Client: An isoleucine sits among threonines, serines and glycines on the strands of my target, a META domain-containing protein from Cytophagales.

The target sequence is: MKRLFVPIIIAFLACCKPTAKTASVAHLENTYWKLSEMNGMPVITPADAKEVHIVLASADGEKQLRGFGGCNGLGGSYTLTGDKIKFTTISTKMFCESRMDVENFLTKVLTEADHYKITGETLELYEGGTFLAKFESVYLH

The starting 64-residue minibinder is: GMNRFDVYDPNLGETFVVDFDATDEEFDEMIEAHFDENGGEFKDADDFVEKLAKTLEKWKKRNA

The predicted pose of the binder on its target:
């Protein structure tokens, strides 16, 4: 009895290619940027609470800051020249006991920031050489 | 430099906080224009904020 199992190995070598992942760098503008950490700790969004986030909304020659600081909605504008960025912020003045710390942190970051850096899906804001805050892009379908 | 301003809208019953690089006089001028351009009426706080951001940006472009 001859075993004719010769070719199975050869056939499989051609069909098992790894799926290539498309590497992408998130765009600064028109991206939902979730605040990912504060003071070295992850920012936790309570169940059914709104995430702390910003969007640099660019449309029709306008550069509007939008977001949510944890307690108040956030608006304003921004300017860009290369990697240099400056924000103007506008918010309501409501106090909420549970989330004012993250809101005060975000507001301070936006007031102080003068540069940004994007690595993949991570946005970092800086004042000169000093790291201020890190955001992660969130894609909504 | 960067200054912090409070703005009250009696129709909404809301106070807004603005961080903007302007003097008190420059900011008062922009706030007057903001209310004049919109007839003193805004739908809600989000509408107020969006329109104020546009007014501040227009002022910066004219006074750059």

Consultant: The binder's second strand pairs with the target strand bearing that residue, Ile90, and its second helix lies across the neighbouring sheet. Every structure and binding effect here is a computed prediction, with no laboratory measurement behind it. Each design is made from the best so far, which we call the reference.

Client: The first design has isoleucine in place of Asp19, a second-strand residue that hydrogen-bonds to target Thr89 both backbone to backbone and through a side chain. Should it count as a downgrade?

Consultant: No, a predicted upgrade, and it becomes the reference. Ile19 keeps the backbone bond and trades the other for packing against target Thr111, probably covering that threonine's methyl group. Binder Arg4 also ends up near the like-charged target Lys93.

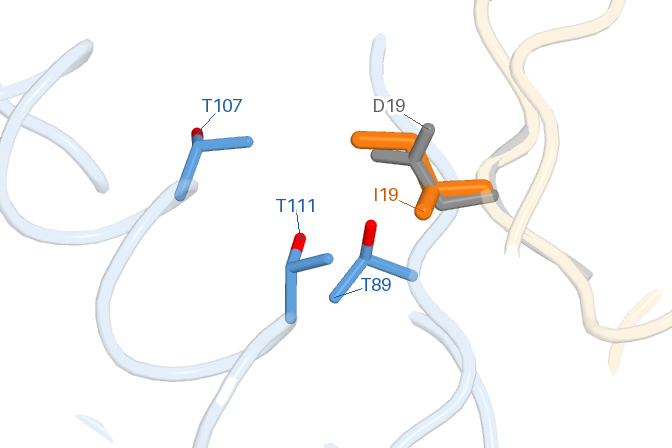
Isoleucine in place of Asp19 beside target Thr89, Thr107 and Thr111, with the old side chain gray, the new orange and the target blue. Only one of the repeated predictions is pictured each time, with dashes for its possible hydrogen bonds; the text goes by what most predictions agree on, which may be fewer bonds.

Client: Next come methionine in place of Phe16, which rests on target Thr92, and serine in place of Ala53, which meets target Gly76 from the second helix. Would this bind less well?

Consultant: Yes, less well in the prediction. Met16 only grazes the target, Ser53 adds a hydrogen bond to the Gly76 backbone, and binder Val49 loses target Gly75. Losing the ring's packing may be the cost, but neither mutation is isolated.

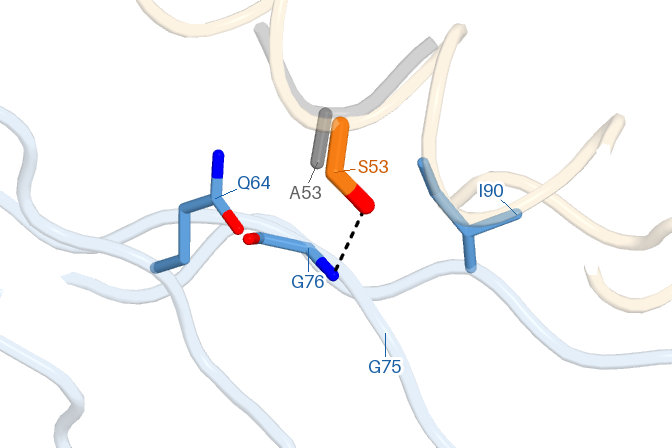
Serine in place of Ala53, with target Gln64, Gly75, Gly76 and Ile90.

Client: Take glutamate in place of Val49, which touches target Gly75 and Ile90, and asparagine in place of Lys54, which touches target Glu62. Does this altered helix outperform the reference?

Consultant: No, it is predicted to underperform. Glu49 hydrogen-bonds to the target's Thr92 backbone and Asn54 to its Gln64, but binder Leu56 leaves target Thr88 and Ile90. The new bonds may not repay putting a charge against nonpolar Ile90.

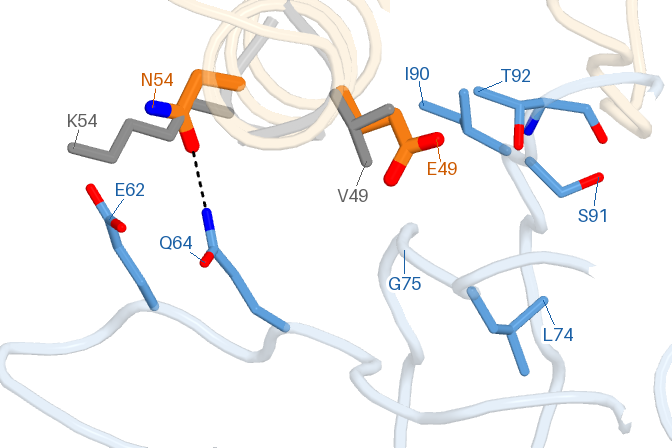
Glutamate in place of Val49 and asparagine in place of Lys54, with target Glu62, Gln64, Gly75, Ile90 and Thr92.

Client: Now aspartate in place of Arg4, on the first strand near target Lys93, and threonine in place of Ile19, which meets target Thr89 and Thr111. True or false: this binds less tightly.

Consultant: True, as modelled. Asp4 finds no steady partner, while Thr19 gains a hydrogen bond to Thr89 and gives up Thr111. That fits a preference for nonpolar packing at 19, though Asp4 may share the blame.

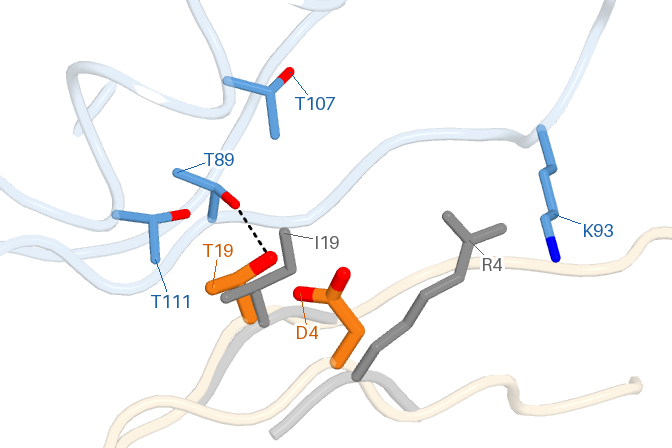
Threonine in place of Ile19 and aspartate in place of Arg4, with target Thr89, Lys93, Thr107 and Thr111.

Client: Consider arginine in place of Val49, tyrosine in place of Leu56 and aspartate in place of Glu57. The originals touch target Gly75 and Ile90, Thr88 and Ile90, and Glu62 and Lys63, respectively. Is that a downgrade?

Consultant: Yes, a large predicted downgrade. The binder cannot be placed reliably, so there are no new contacts to read. Two bulkier, more polar side chains around Ile90 are a plausible cause.

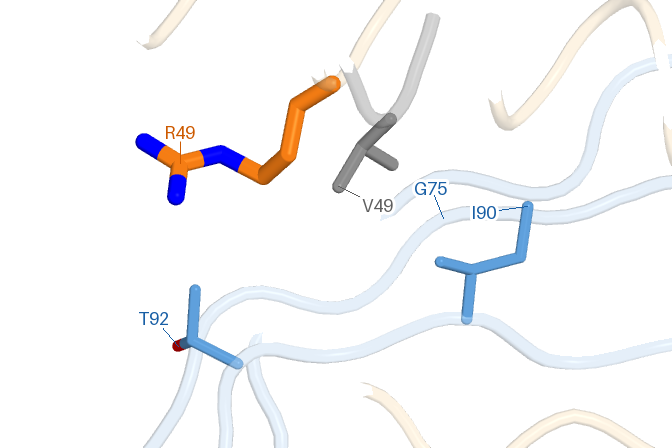
Arginine in place of Val49, laid onto the reference's pose, with target Gly75, Ile90 and Thr92.

Client: What about glutamate in place of Asp6, the first strand's salt bridge to target Lys93, with methionine in place of Val49, over target Gly75 and Ile90? Would it bind less well?

Consultant: No, it is expected to bind better, and both mutations carry forward. Glu6 keeps the bridge and also lies against Lys93, while Met49 spans target Ile90 and Ser91, although binder Leu56 loosens its hold. Longer, flexible side chains may reach these partners more easily, but the credit cannot be divided.

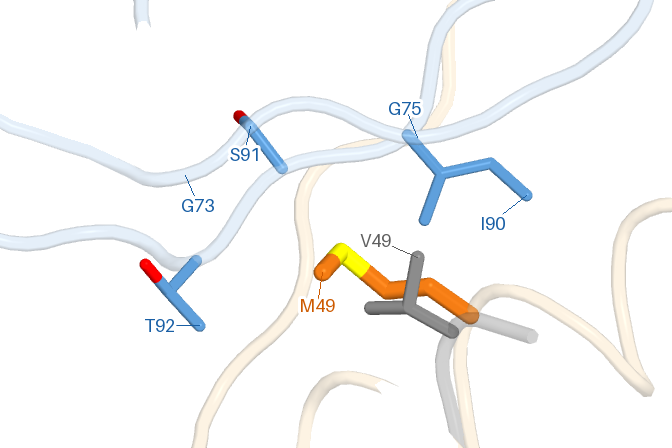
Methionine in place of Val49, with target Gly73, Gly75, Ile90, Ser91 and Thr92.

Client: Does tryptophan in place of Arg4, whose positive charge lies near target Lys93, outperform the reference?

Consultant: No, it is predicted to underperform badly. No dependable binding arrangement emerges, so contacts cannot explain it. Perhaps the bulky ring disturbs the binder's strands, outweighing any relief from repulsion.

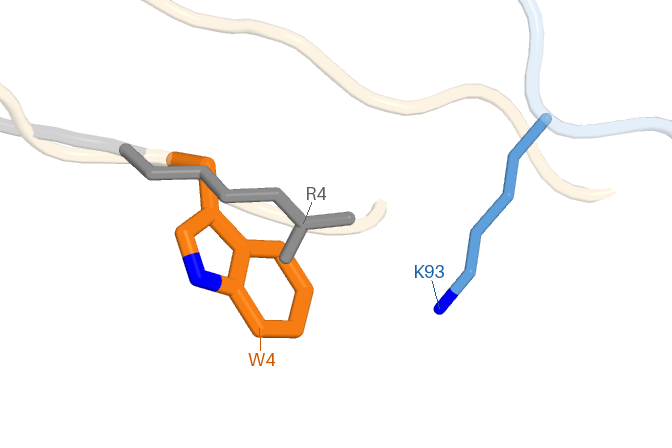
Tryptophan in place of Arg4, with target Lys93.

Client: True or false: isoleucine in place of Lys54, which now forms a salt bridge with target Glu62, binds less tightly.

Consultant: False; predicted binding is roughly equal, and the reference keeps lysine. Ile54 merely brushes target Glu62 and Gln64. The bridge seems to add little, as is common for charges exposed to water.

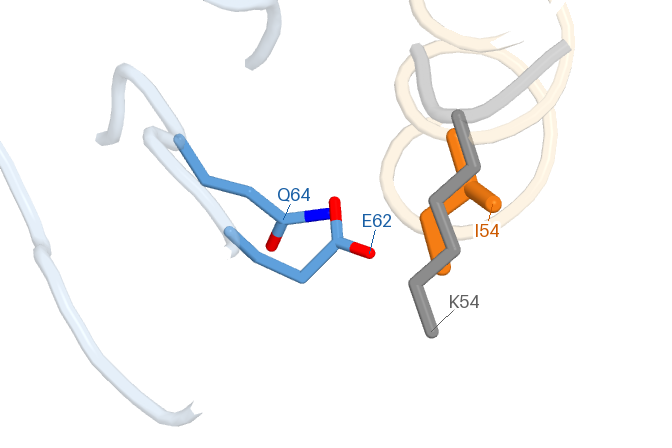
Isoleucine in place of Lys54, with target Glu62 and Gln64.

Client: Another design has aspartate in place of Glu6, tyrosine in place of Val17 and isoleucine in place of Leu52. Glu6 and Val17 touch target Lys93, Val17 also pairs with target Ser91, and Leu52 rests on target Ile90. Should I call it a downgrade?

Consultant: Yes, a steep one by prediction. All three positions keep their partners, so the contacts leave it unexplained. One possibility is that isoleucine, branched close to the backbone, fits this helix less well than leucine.

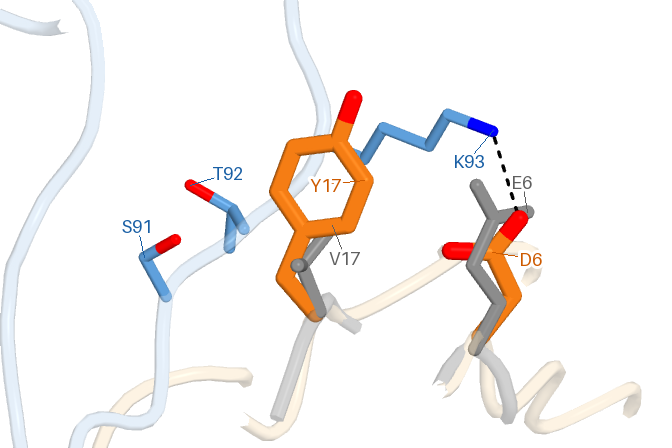
Tyrosine in place of Val17 and aspartate in place of Glu6, with target Ser91, Thr92 and Lys93.

Client: Would binding suffer with phenylalanine in place of Ile19, at target Thr89 and Thr111, plus glutamate in place of Leu52, at target Ile90?

Consultant: Yes, computed binding is far poorer. Phe19 keeps the backbone bond but shifts its packing to target Thr107, and Glu52 still lies against Ile90. Burying a carboxylate there is probably costly, though the ring may contribute.

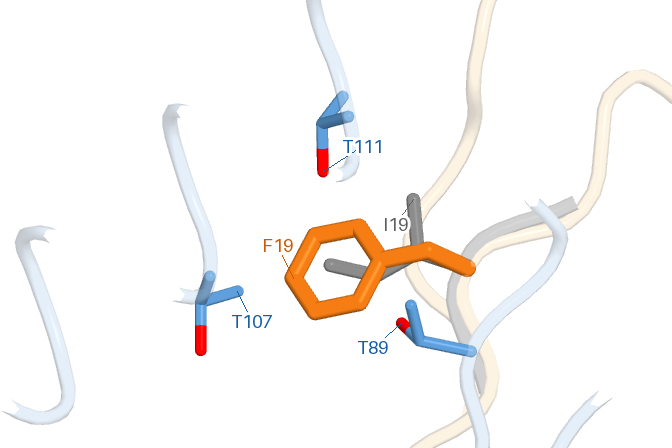
Phenylalanine in place of Ile19, with target Thr89, Thr107 and Thr111.

Client: Suppose we have serine in place of that same Ile19, leucine in place of Met49 and valine in place of Leu52. Both helix residues touch target Ile90, and Met49 reaches target Ser91. Does this outperform the reference?

Consultant: No, it falls far short in the prediction, with no trustworthy placement on the target. All three side chains get shorter, which may remove too much nonpolar packing at once.

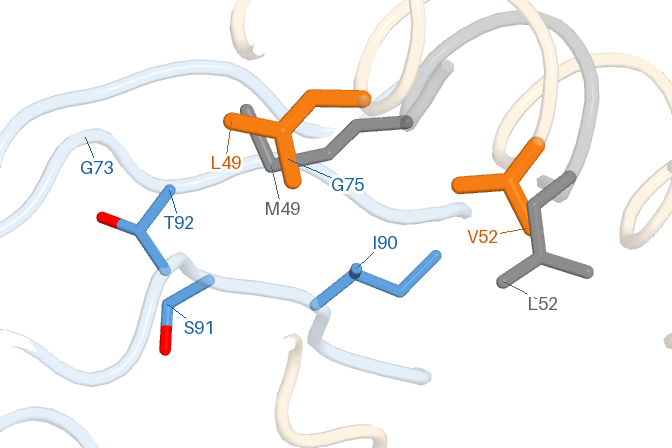
Leucine in place of Met49 and valine in place of Leu52, with target Gly73, Gly75, Ile90, Ser91 and Thr92.

Client: Then serine in place of Met49, at target Ile90 and Ser91; arginine in place of Lys54, bridged to target Glu62; and asparagine in place of Leu56, which skims target Thr88 and Ile90. True or false: binding is weaker.

Consultant: True, it is predicted to be weaker. Arg54 preserves the bridge, Ser49 still touches Ile90, and Asn56 hardly reaches the target. Polar residues at 49 and 56 likely shelter Ile90 less well.

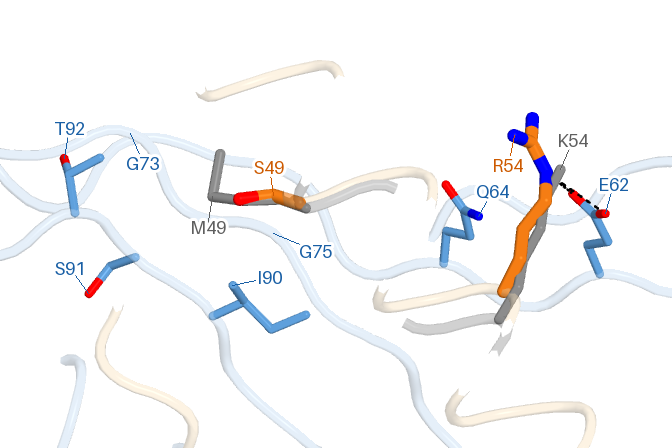
Serine in place of Met49 and arginine in place of Lys54, with target Glu62, Gln64, Ile90 and Ser91.

Client: Is aspartate in place of Val18, which presses on target Ile90 from the second strand, a downgrade?

Consultant: Yes, a severe predicted downgrade, leaving the binder's position uncertain. Here one mutation is responsible. Aspartate is poorly suited to strands and costly to bury against isoleucine, and either could explain it.

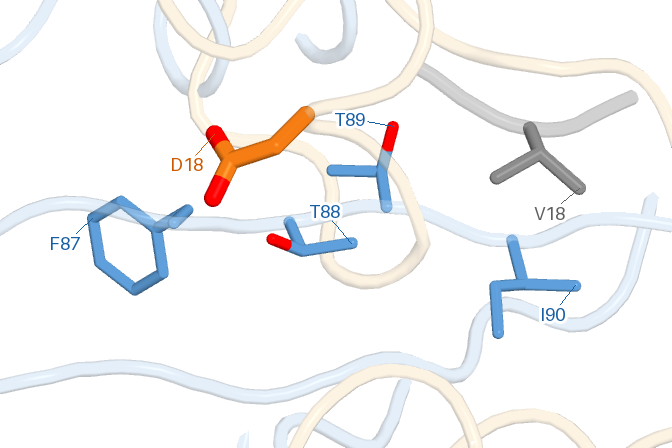
Aspartate in place of Val18, laid onto the reference's pose, with target Phe87, Thr88, Thr89 and Ile90.

Client: How about valine in place of Phe20, which sits on target Thr88, and lysine in place of Glu57, now hydrogen-bonded to target Ser77? Would that bind less well?

Consultant: No, about as well by prediction, so the reference stands. Val20 still meets Thr88, while Lys57 bonds to the target's Gly61 backbone and forms a salt bridge with its Glu62. One set of polar contacts may simply replace another.

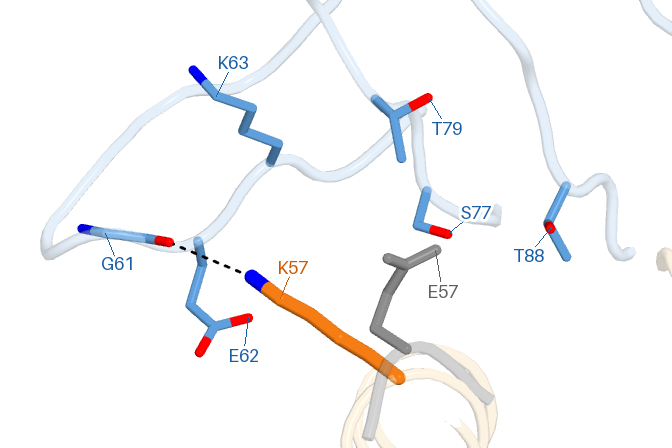
Lysine in place of Glu57, with target Gly61, Glu62, Lys63 and Ser77.

Client: Valine in place of Phe20, at target Thr88, appears again, with lysine in place of Asp24 and tyrosine in place of Phe35, two first-helix residues without steady target contacts. Does this outperform the reference?

Consultant: Yes, it is predicted to, and all three mutations carry forward. Val20 keeps Thr88, and Lys24 and Tyr35 stay off the target. Binder Leu56 regains target Ile90, while binder Glu57 returns to target Glu62 and Lys63. The helices may settle differently, but no single mutation can be credited.

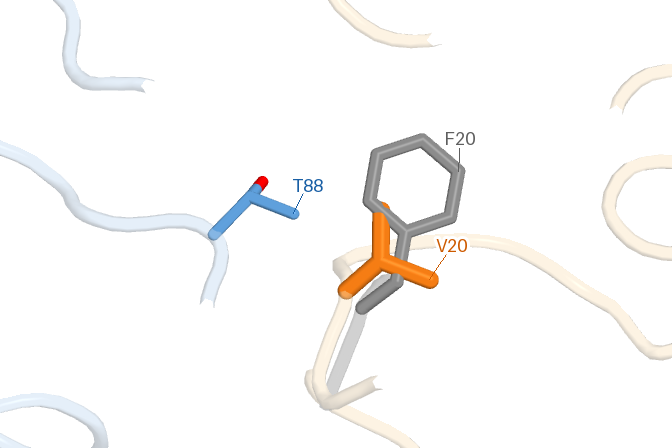
Valine in place of Phe20, with target Thr88.

Client: True or false: lysine in place of Glu25, also on the first helix and without a steady target partner, binds less tightly.

Consultant: False; modelled binding is about equal, and the mutation is not kept. Lys25 makes no lasting contact either, which probably explains why reversing the charge matters so little.

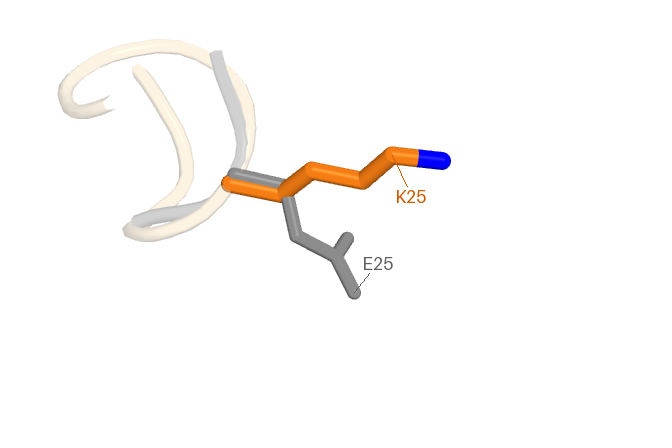
Lysine in place of Glu25, with no target residue close enough to draw.

Client: Which design is best overall?

Consultant: The one carrying Glu6, Ile19, Val20, Lys24, Tyr35 and Met49. It is predicted to bind far better than the start, with a confidently modelled interface.

Its sequence is: GMNRFEVYDPNLGETFVVIVDATKEEFDEMIEAHYDENGGEFKDADDFMEKLAKTLEKWKKRNA

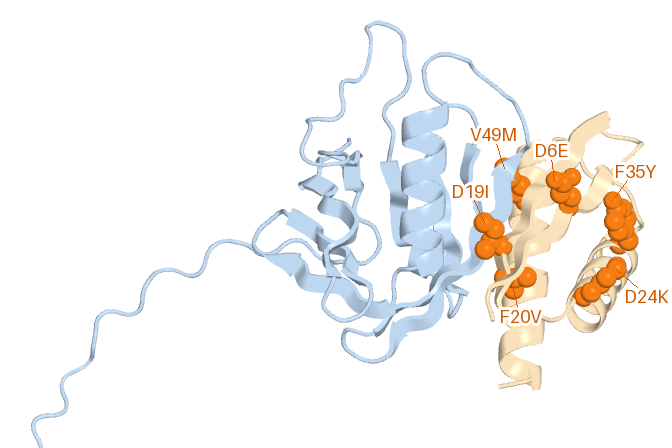
The whole final complex, with the target pale blue, the binder pale orange and side chains that differ from the start as orange spheres.

Client: So what does this target want from a binder?

Consultant: The predictions favor a strand whose residues 15, 17 and 19 pair backbone to backbone with target Lys93, Ser91 and Thr89, and a nonpolar cluster of binder Val18, Met49, Leu52 and Leu56 around target Ile90. They also favor isoleucine at 19 against target Thr111 and, on evidence from combined mutations, glutamate at 6 by Lys93, phenylalanine at 16 on target Thr92 and alanine at 53 over target Gly76.

Binder positions 20, 25, 54 and 57 appear more forgiving. The predictions argue against aspartate at 18 and tryptophan at 4 and, less directly, against charged, polar or shortened side chains around Ile90. Extra hydrogen bonds do not appear to make up for lost nonpolar packing.